The target is Ribonuclease VapC from Solirubrobacterales.

Target sequence: MGVALLDSSVVIAFLNGDDALHRAADRTVREVAREHGLAVSAVTIAEVLTGAKLGHHDETIMRRFLSEIVGARFPVEEQVAERAAELRAANRALRTPDALILATGDLHADVVVTGDAGWAKVRDVGCAIVAIDG

Starting binder sequence: QKEEKRRRREEYEERFRELRRKLKKVRKSEDKDDKEDVKEQLKALKEEMEEILDELEEEAENSDSDDDDKQLRIVLRFALIALEQLYRRLDQ

Computed backbone of the complex, before any changes:
Amino acid sequence: MGVALLDSSVVIAFLNGDDALHRAADRTVREVAREHGLAVSAVTIAEVLTGAKLGHHDETIMRRFLSEIVGARFPVEEQVAERAAELRAANRALRTPDALILATGDLHADVVVTGDAGWAKVRDVGCAIVAIDG
Amino acid sequence: QKEEKRRRREEYEERFRELRRKLKKVRKSEDKDDKEDVKEQLKALKEEMEEILDELEEEAENSDSDDDDKQLRIVLRFALIALEQLYRRLDQ
């Protein structure tokens, strides 16, 4: 019944066999899908499609993943923005895109899956954080 | 070498196509069939798809992959994720 929110690094690593974290992303995404519906923030959508439009990733494959595999896409509503501001105030090194994703996880998910091990150190996040560092 | 690689990929693609057809059939009948029977069918499909993916990944470690090989591995991963999500629904 739970929700697992994937950040952009996880999506990219899952879809790119040359990524250093590919095997860890593949394993982790499949494991969380057994107990969670998969979701992304609109921020993650913007990040992965930006990379694809710049030629860093295959846009067709990214769009298929977002449409066929991801069951929920969370917008950045005012509640998310307010929560992100609280997270940034408590974690001054936290950048706004990351804070918006973590705020989405805090409000709508049970776990956030990320390729950034530094997210495990973010204070005041109310959901679990799983880093795919291998 | 080029012809041999193409033939092997076509064999993997045919195996996967058949597994996808079976998965679609299981999804269409999941509400009508016994849940334990559906789970056993999904487990068998998962094992066969994982076997193909493992073989493709081993080949990729030993040689460069072209775009078609990378695409096949990706669609296999999509199918495996869809299978896990179906398993989750049945466990509810």

All structures and binding outcomes here are computed estimates, and none has been measured.

The starting design is the first parent, the best design so far. Its Glu84, on helix 3, lies against the target's Ala33 and Arg34 and forms a salt bridge with the latter. How does E84D change binding?

Prediction: Negligibly. Asp84, one carbon shorter, still touches Arg34 but loses the salt bridge and Ala33. The contacts do not explain why this costs so little. The parent stays.

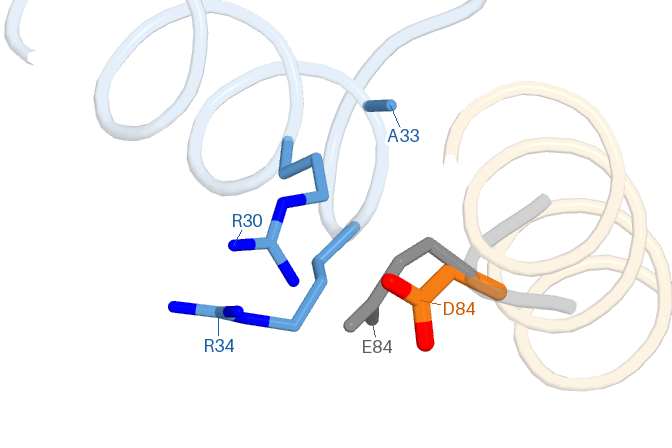
E84D beside the target's Arg30, Ala33 and Arg34, with the old side chain gray, the new one orange and target residues blue. Only one of the repeated predictions is pictured each time, with dashes for its possible hydrogen bonds; the discussion ignores those that don't recur across predictions.

On the same helix, Gln71 grazes the target's Ile61. The binder's Arg77 rests on the target's Phe14 and His22, hydrogen-bonds to His22 and pairs with Asp26. Does Q71L/R77H affect binding?

Prediction: It seems to, weakening it sharply. No reliable bound arrangement emerges, and the pair is dropped. Histidine lacks arginine's reach and dependable charge, a plausible cause, though Leu71 may contribute.

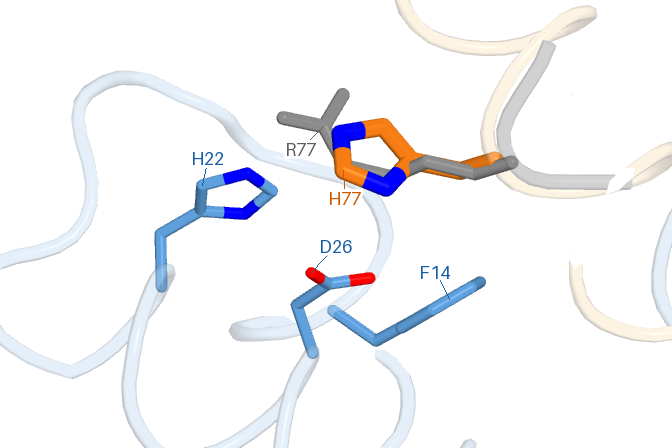
R77H with the target's Phe14, His22 and Asp26.

Ala82, also on the binder's helix 3, makes no lasting contact with the target. Suppose A82Q is introduced: what happens to binding?

Prediction: It likely improves. Gln82 reaches the target's Ile69, and the binder's Arg88 gains a hydrogen bond to the backbone of the target's His36. The longer side chain probably covers nonpolar surface that alanine cannot reach. This variant becomes the parent.

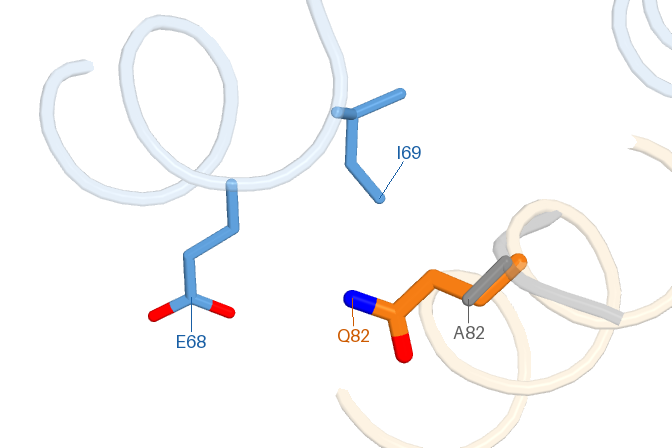
A82Q with the target's Glu68 and Ile69.

In this parent, Glu84 touches the target's Arg30, Ala33 and Arg34, pairing with Arg34. Does E84D enhance binding here?

Prediction: No, it reduces binding. Asp84 keeps the salt bridge but leaves Arg30 and Ala33, while the binder's Gln85 loses its hydrogen bond to the target's Ile69 backbone. Glutamate's length seems to matter more in this parent, so Glu84 stays.

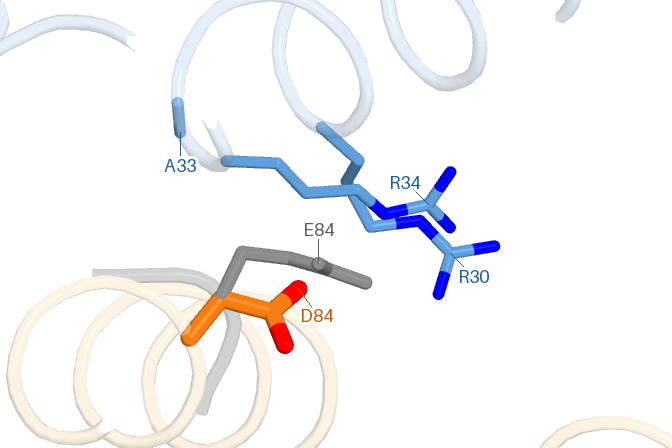
E84D with the target's Arg30, Ala33 and Arg34.

Glu57, on the binder's helix 2, forms a salt bridge with the target's Arg23. Arg88, on helix 3, contacts the target's Met1, Arg34, Glu35 and His36, bonding to the His36 backbone. Is E57M/R88Y expected to keep, gain or lose binding?

Prediction: Likely to lose some. Met57 touches Arg23 without a charge to pair, and Tyr88 keeps every neighbor except His36. The binder's Gln85 shifts its backbone bond from the target's Ile69 to His36. Either lost polar interaction could be responsible, and neither mutation is kept.

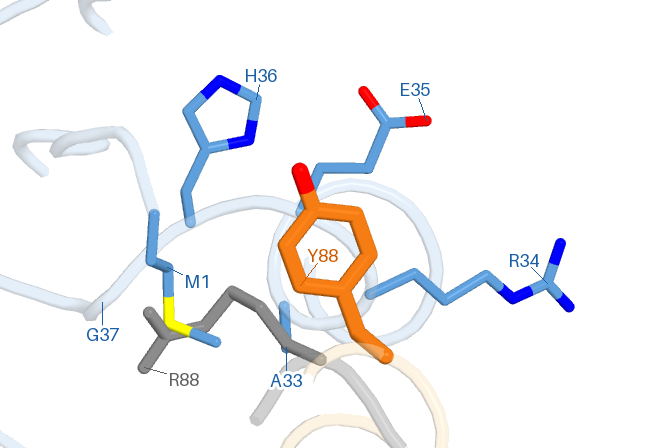
R88Y with the target's Met1, Arg34, Glu35 and His36.

The parent's Gln85 hydrogen-bonds to the backbone of the target's Ile69, one helical turn from Arg88 and its contacts with the target's Met1 and Arg34 through His36. Would you expect Q85I/R88S to help the binder engage?

Prediction: No, it should hinder engagement severely. Ile85 only brushes the target's Ala33, and Ser88 retains just Arg34. Both backbone hydrogen bonds disappear, probably loosening this end of the helix, although the two effects cannot be separated. The parent is unchanged.

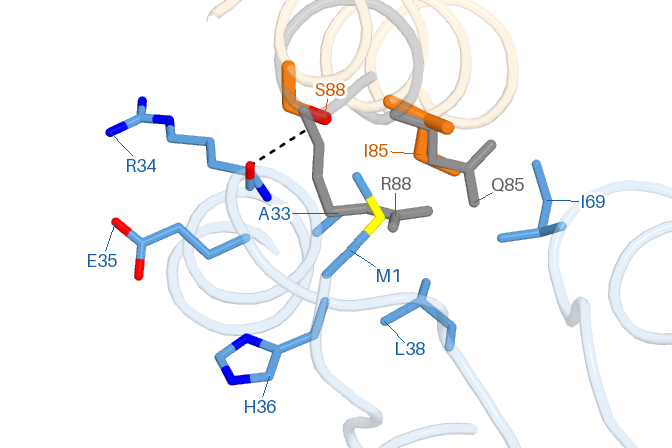
Q85I/R88S with the target's Met1, Ala33, Arg34, His36 and Ile69.

Ile81, midway along the binder's helix 3, sits among the target's Phe14, Val29, Arg30 and Ile69. What verdict describes the effect of I81V on binding?

Prediction: Improvement. Val81 gives up Arg30 but keeps the three hydrophobic partners. One carbon fewer may let the helix settle more comfortably against them. I81V joins the parent.

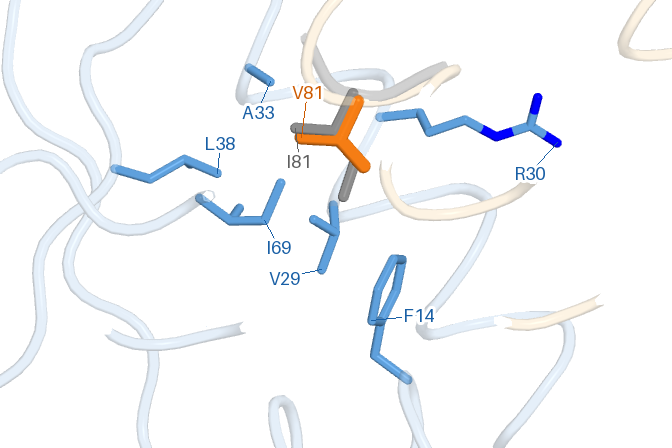
I81V with the target's Phe14, Val29, Arg30 and Ile69.

The binder's Gln71 lightly touches the target's Ile61 and Arg64, while its Phe78 spreads across the target's Phe14, Leu15, Arg64, Phe65 and Ile69. Does Q71N/F78I alter binding?

Prediction: It appears to strengthen it. Asn71 settles against Ile61, and Ile78 contacts only Phe14 and Phe65. Two salt bridges appear, from the binder's Arg20 and Lys70 to the target's Glu68 and Asp18, respectively, though Arg20 also nears the target's Arg64. Smaller side chains may seat the helix better, but neither mutation can be credited alone. Both are carried forward.

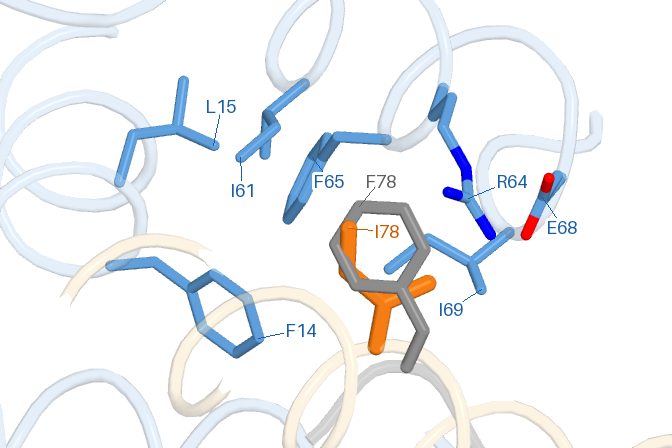
F78I with the target's Phe14, Leu15, Arg64, Phe65 and Ile69.

Glu84 in the new parent still meets the target's Arg30 and Ala33 and pairs with Arg34. If E84D is made now, what becomes of binding?

Prediction: It probably weakens. Asp84 forms salt bridges with both arginines, yet no longer nestles against Arg30 or Ala33, and the binder's Tyr87 loses Arg34. The extra charge pair apparently cannot replace that close fit. Glu84 is retained.

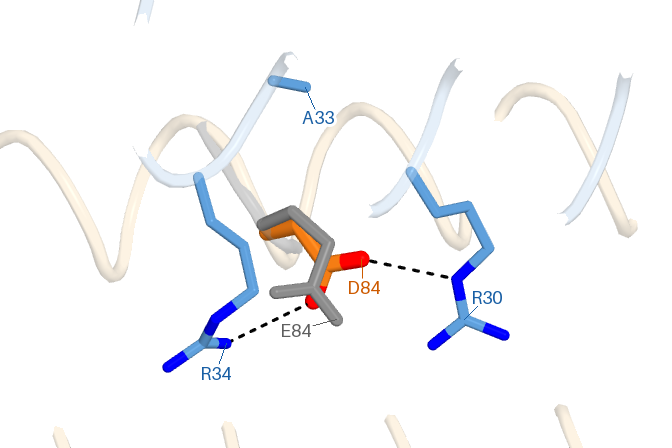
E84D with the target's Arg30, Ala33 and Arg34.

Glu61, on the binder's helix 2, makes only glancing contact with the target's Arg23. Does the charge reversal E61R enhance binding?

Prediction: No, binding is essentially unaltered. Arg61 puts a positive charge near Arg23, but at the edge of the interface, flexible side chains and water may soften the repulsion. The parent stands.

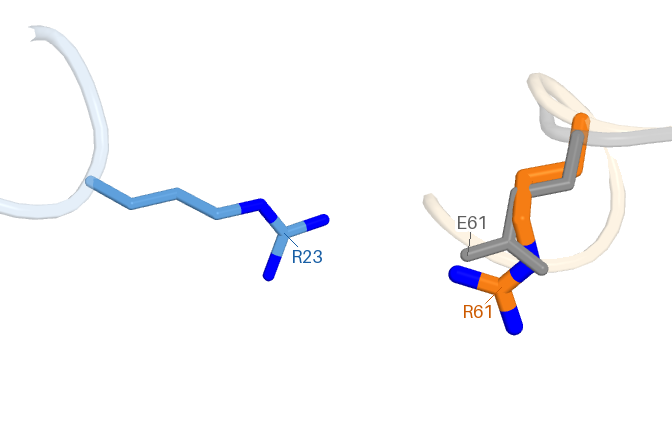
E61R with the target's Arg23.

The binder's Gln85 both leans on the target's Ile69 and hydrogen-bonds to its backbone. Should Q85W keep, gain or lose binding?

Prediction: Likely to lose a great deal. The variant has no convincing bound position and is discarded. Tryptophan's rigid double ring probably neither fits here nor reproduces the bond made by glutamine's slender amide.

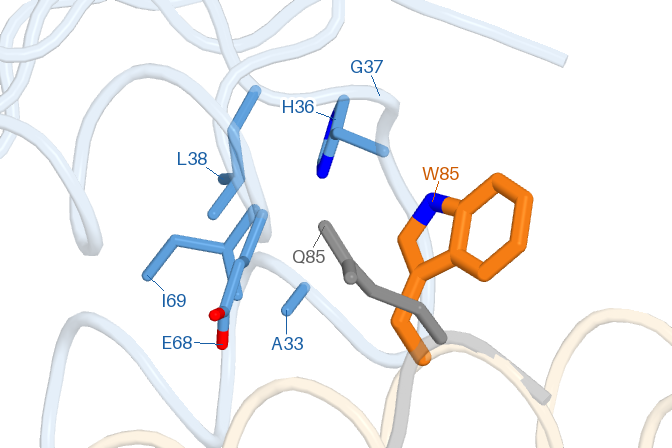
Q85W laid onto the parent's pose, with the target's Ala33, His36, Leu38 and Ile69.

Met49, on the binder's helix 2, has no consistent contact with the target. Would you expect M49L to help engagement?

Prediction: No, engagement seems unaffected. Leu49 also stays clear of the target, so exchanging these similar hydrophobic residues presumably leaves the interface alone. It is not adopted.

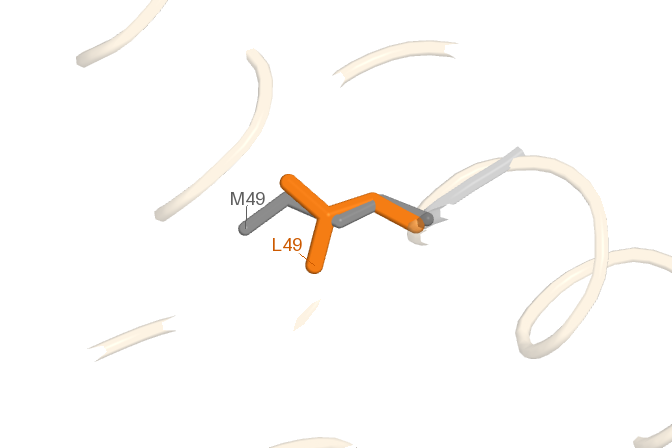
M49L, with no target residue near enough to be drawn.

Val75, on the binder's helix 3, rests against the target's Ile61 and Arg64. What change in binding follows V75L?

Prediction: None. Leu75 touches the same two residues, suggesting room for either side chain. The binder's Arg20 loses its salt bridge to the target's Glu68 without evident cost. Val75 remains.

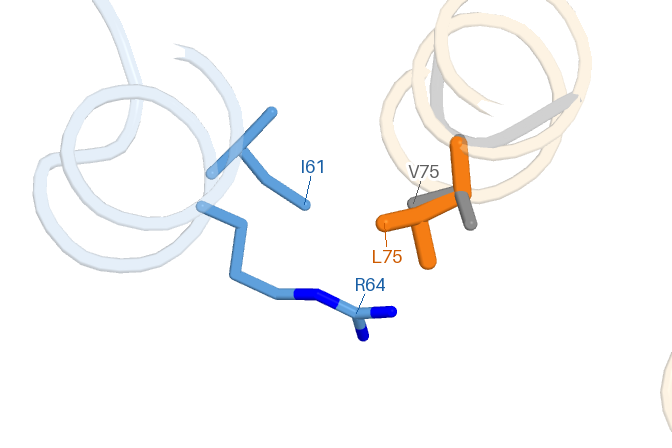
V75L with the target's Ile61 and Arg64.

The binder's Glu84 spans the target's Arg30, Ala33 and Arg34, while neighboring Gln85 holds the target's Ile69. Does E84D/Q85V make a difference to binding?

Prediction: It seems to make binding much weaker. Asp84 touches only Arg34, with no salt bridge, and Val85 trades Ile69 for faint contact with Ala33. The drop exceeds that of E84D alone, suggesting an added cost from valine, which cannot make the side-chain hydrogen bond. Both mutations are rejected.

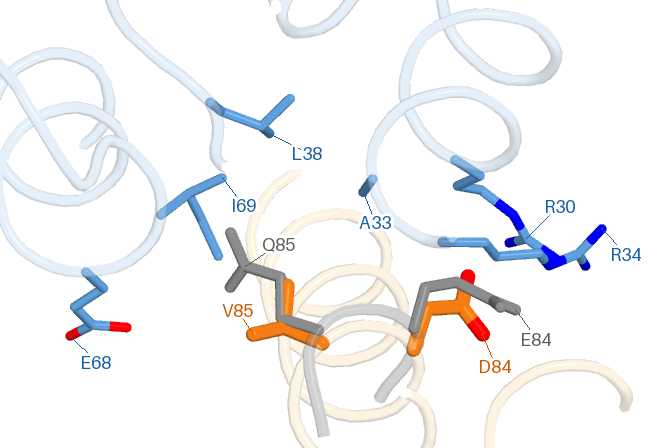
E84D/Q85V with the target's Arg30, Ala33, Arg34 and Ile69.

The binder's Arg77 lies across the target's Phe14, His22 and Asp26, bonding to the last two despite nearby Arg23 and Arg30. Its Glu84 pairs with the target's Arg34. Suppose R77S/E84D is introduced: how does binding respond?

Prediction: It probably falls steeply. Ser77 touches Phe14 and hydrogen-bonds to Asp26, but loses His22 and the salt bridge. Asp84 keeps only Arg34. Since E84D alone costs less, arginine's length and charge likely matter too. The parent is kept.

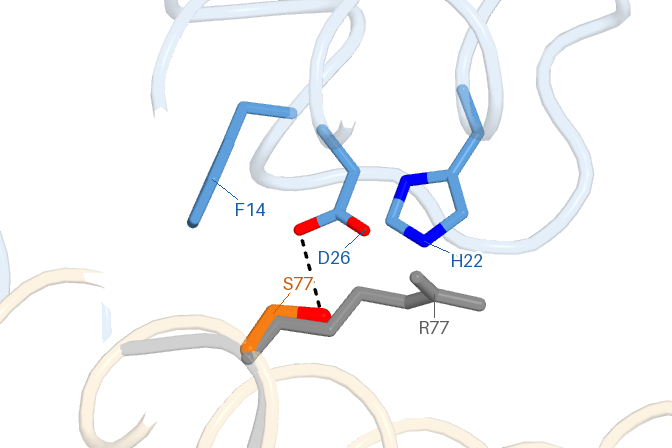
R77S with the target's Phe14, His22 and Asp26.

Arg20, on the binder's helix 1, pairs with the target's Glu68 but sits near its like-charged Arg64. Does R20E enhance binding?

Prediction: No, binding stays about the same. Glu20 pairs with Arg64 instead, so one salt bridge seems simply to replace another. Arg20 stays.

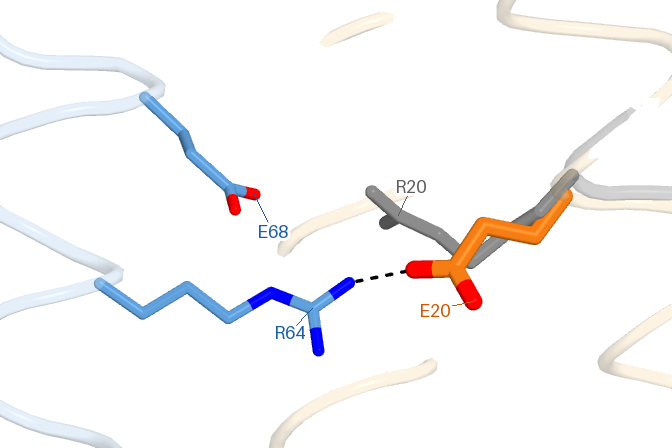
R20E with the target's Arg64 and Glu68.

The best design carries Q71N/F78I/I81V/A82Q and is predicted to bind far better than the starting binder, with a confidently modelled interface.

Final binder sequence: QKEEKRRRREEYEERFRELRRKLKKVRKSEDKDDKEDVKEQLKALKEEMEEILDELEEEAENSDSDDDDKNLRIVLRIALVQLEQLYRRLDQ

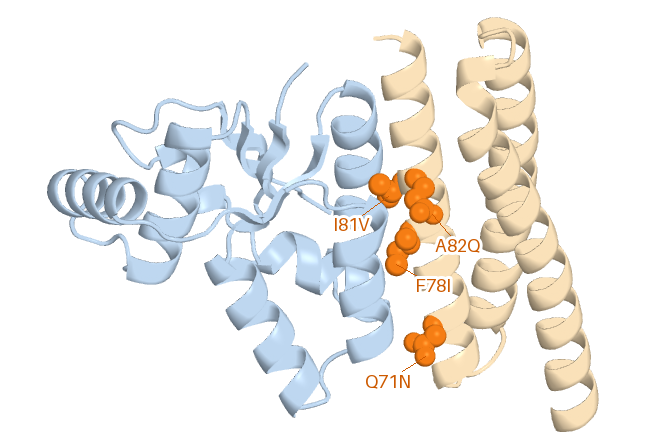
The final complex, with the target pale blue, the binder pale orange and side chains that differ from the start as orange spheres.

The predictions favor a binder whose helix 3 lays modest hydrophobic side chains on the target's patch around Phe14, Val29, Phe65 and Ile69. Valine is preferred to isoleucine at binder position 81, and Ile78 does well together with Asn71. Gln82 extends the contact with the target's Ile69, while binder position 75 accepts valine or leucine.

Around that patch, the predictions favor long polar side chains on the binder: Arg77 for the target's His22 and Asp26, Glu84 for its Arg34, Gln85 for its Ile69 backbone, and Arg88 for its Arg34 through His36. The evidence for the two arginines comes only from paired mutations. Shortening these four residues, or putting a bulky or nonpolar group at position 85, is best avoided. Charge reversals at the binder's peripheral positions 20 and 61 make little predicted difference.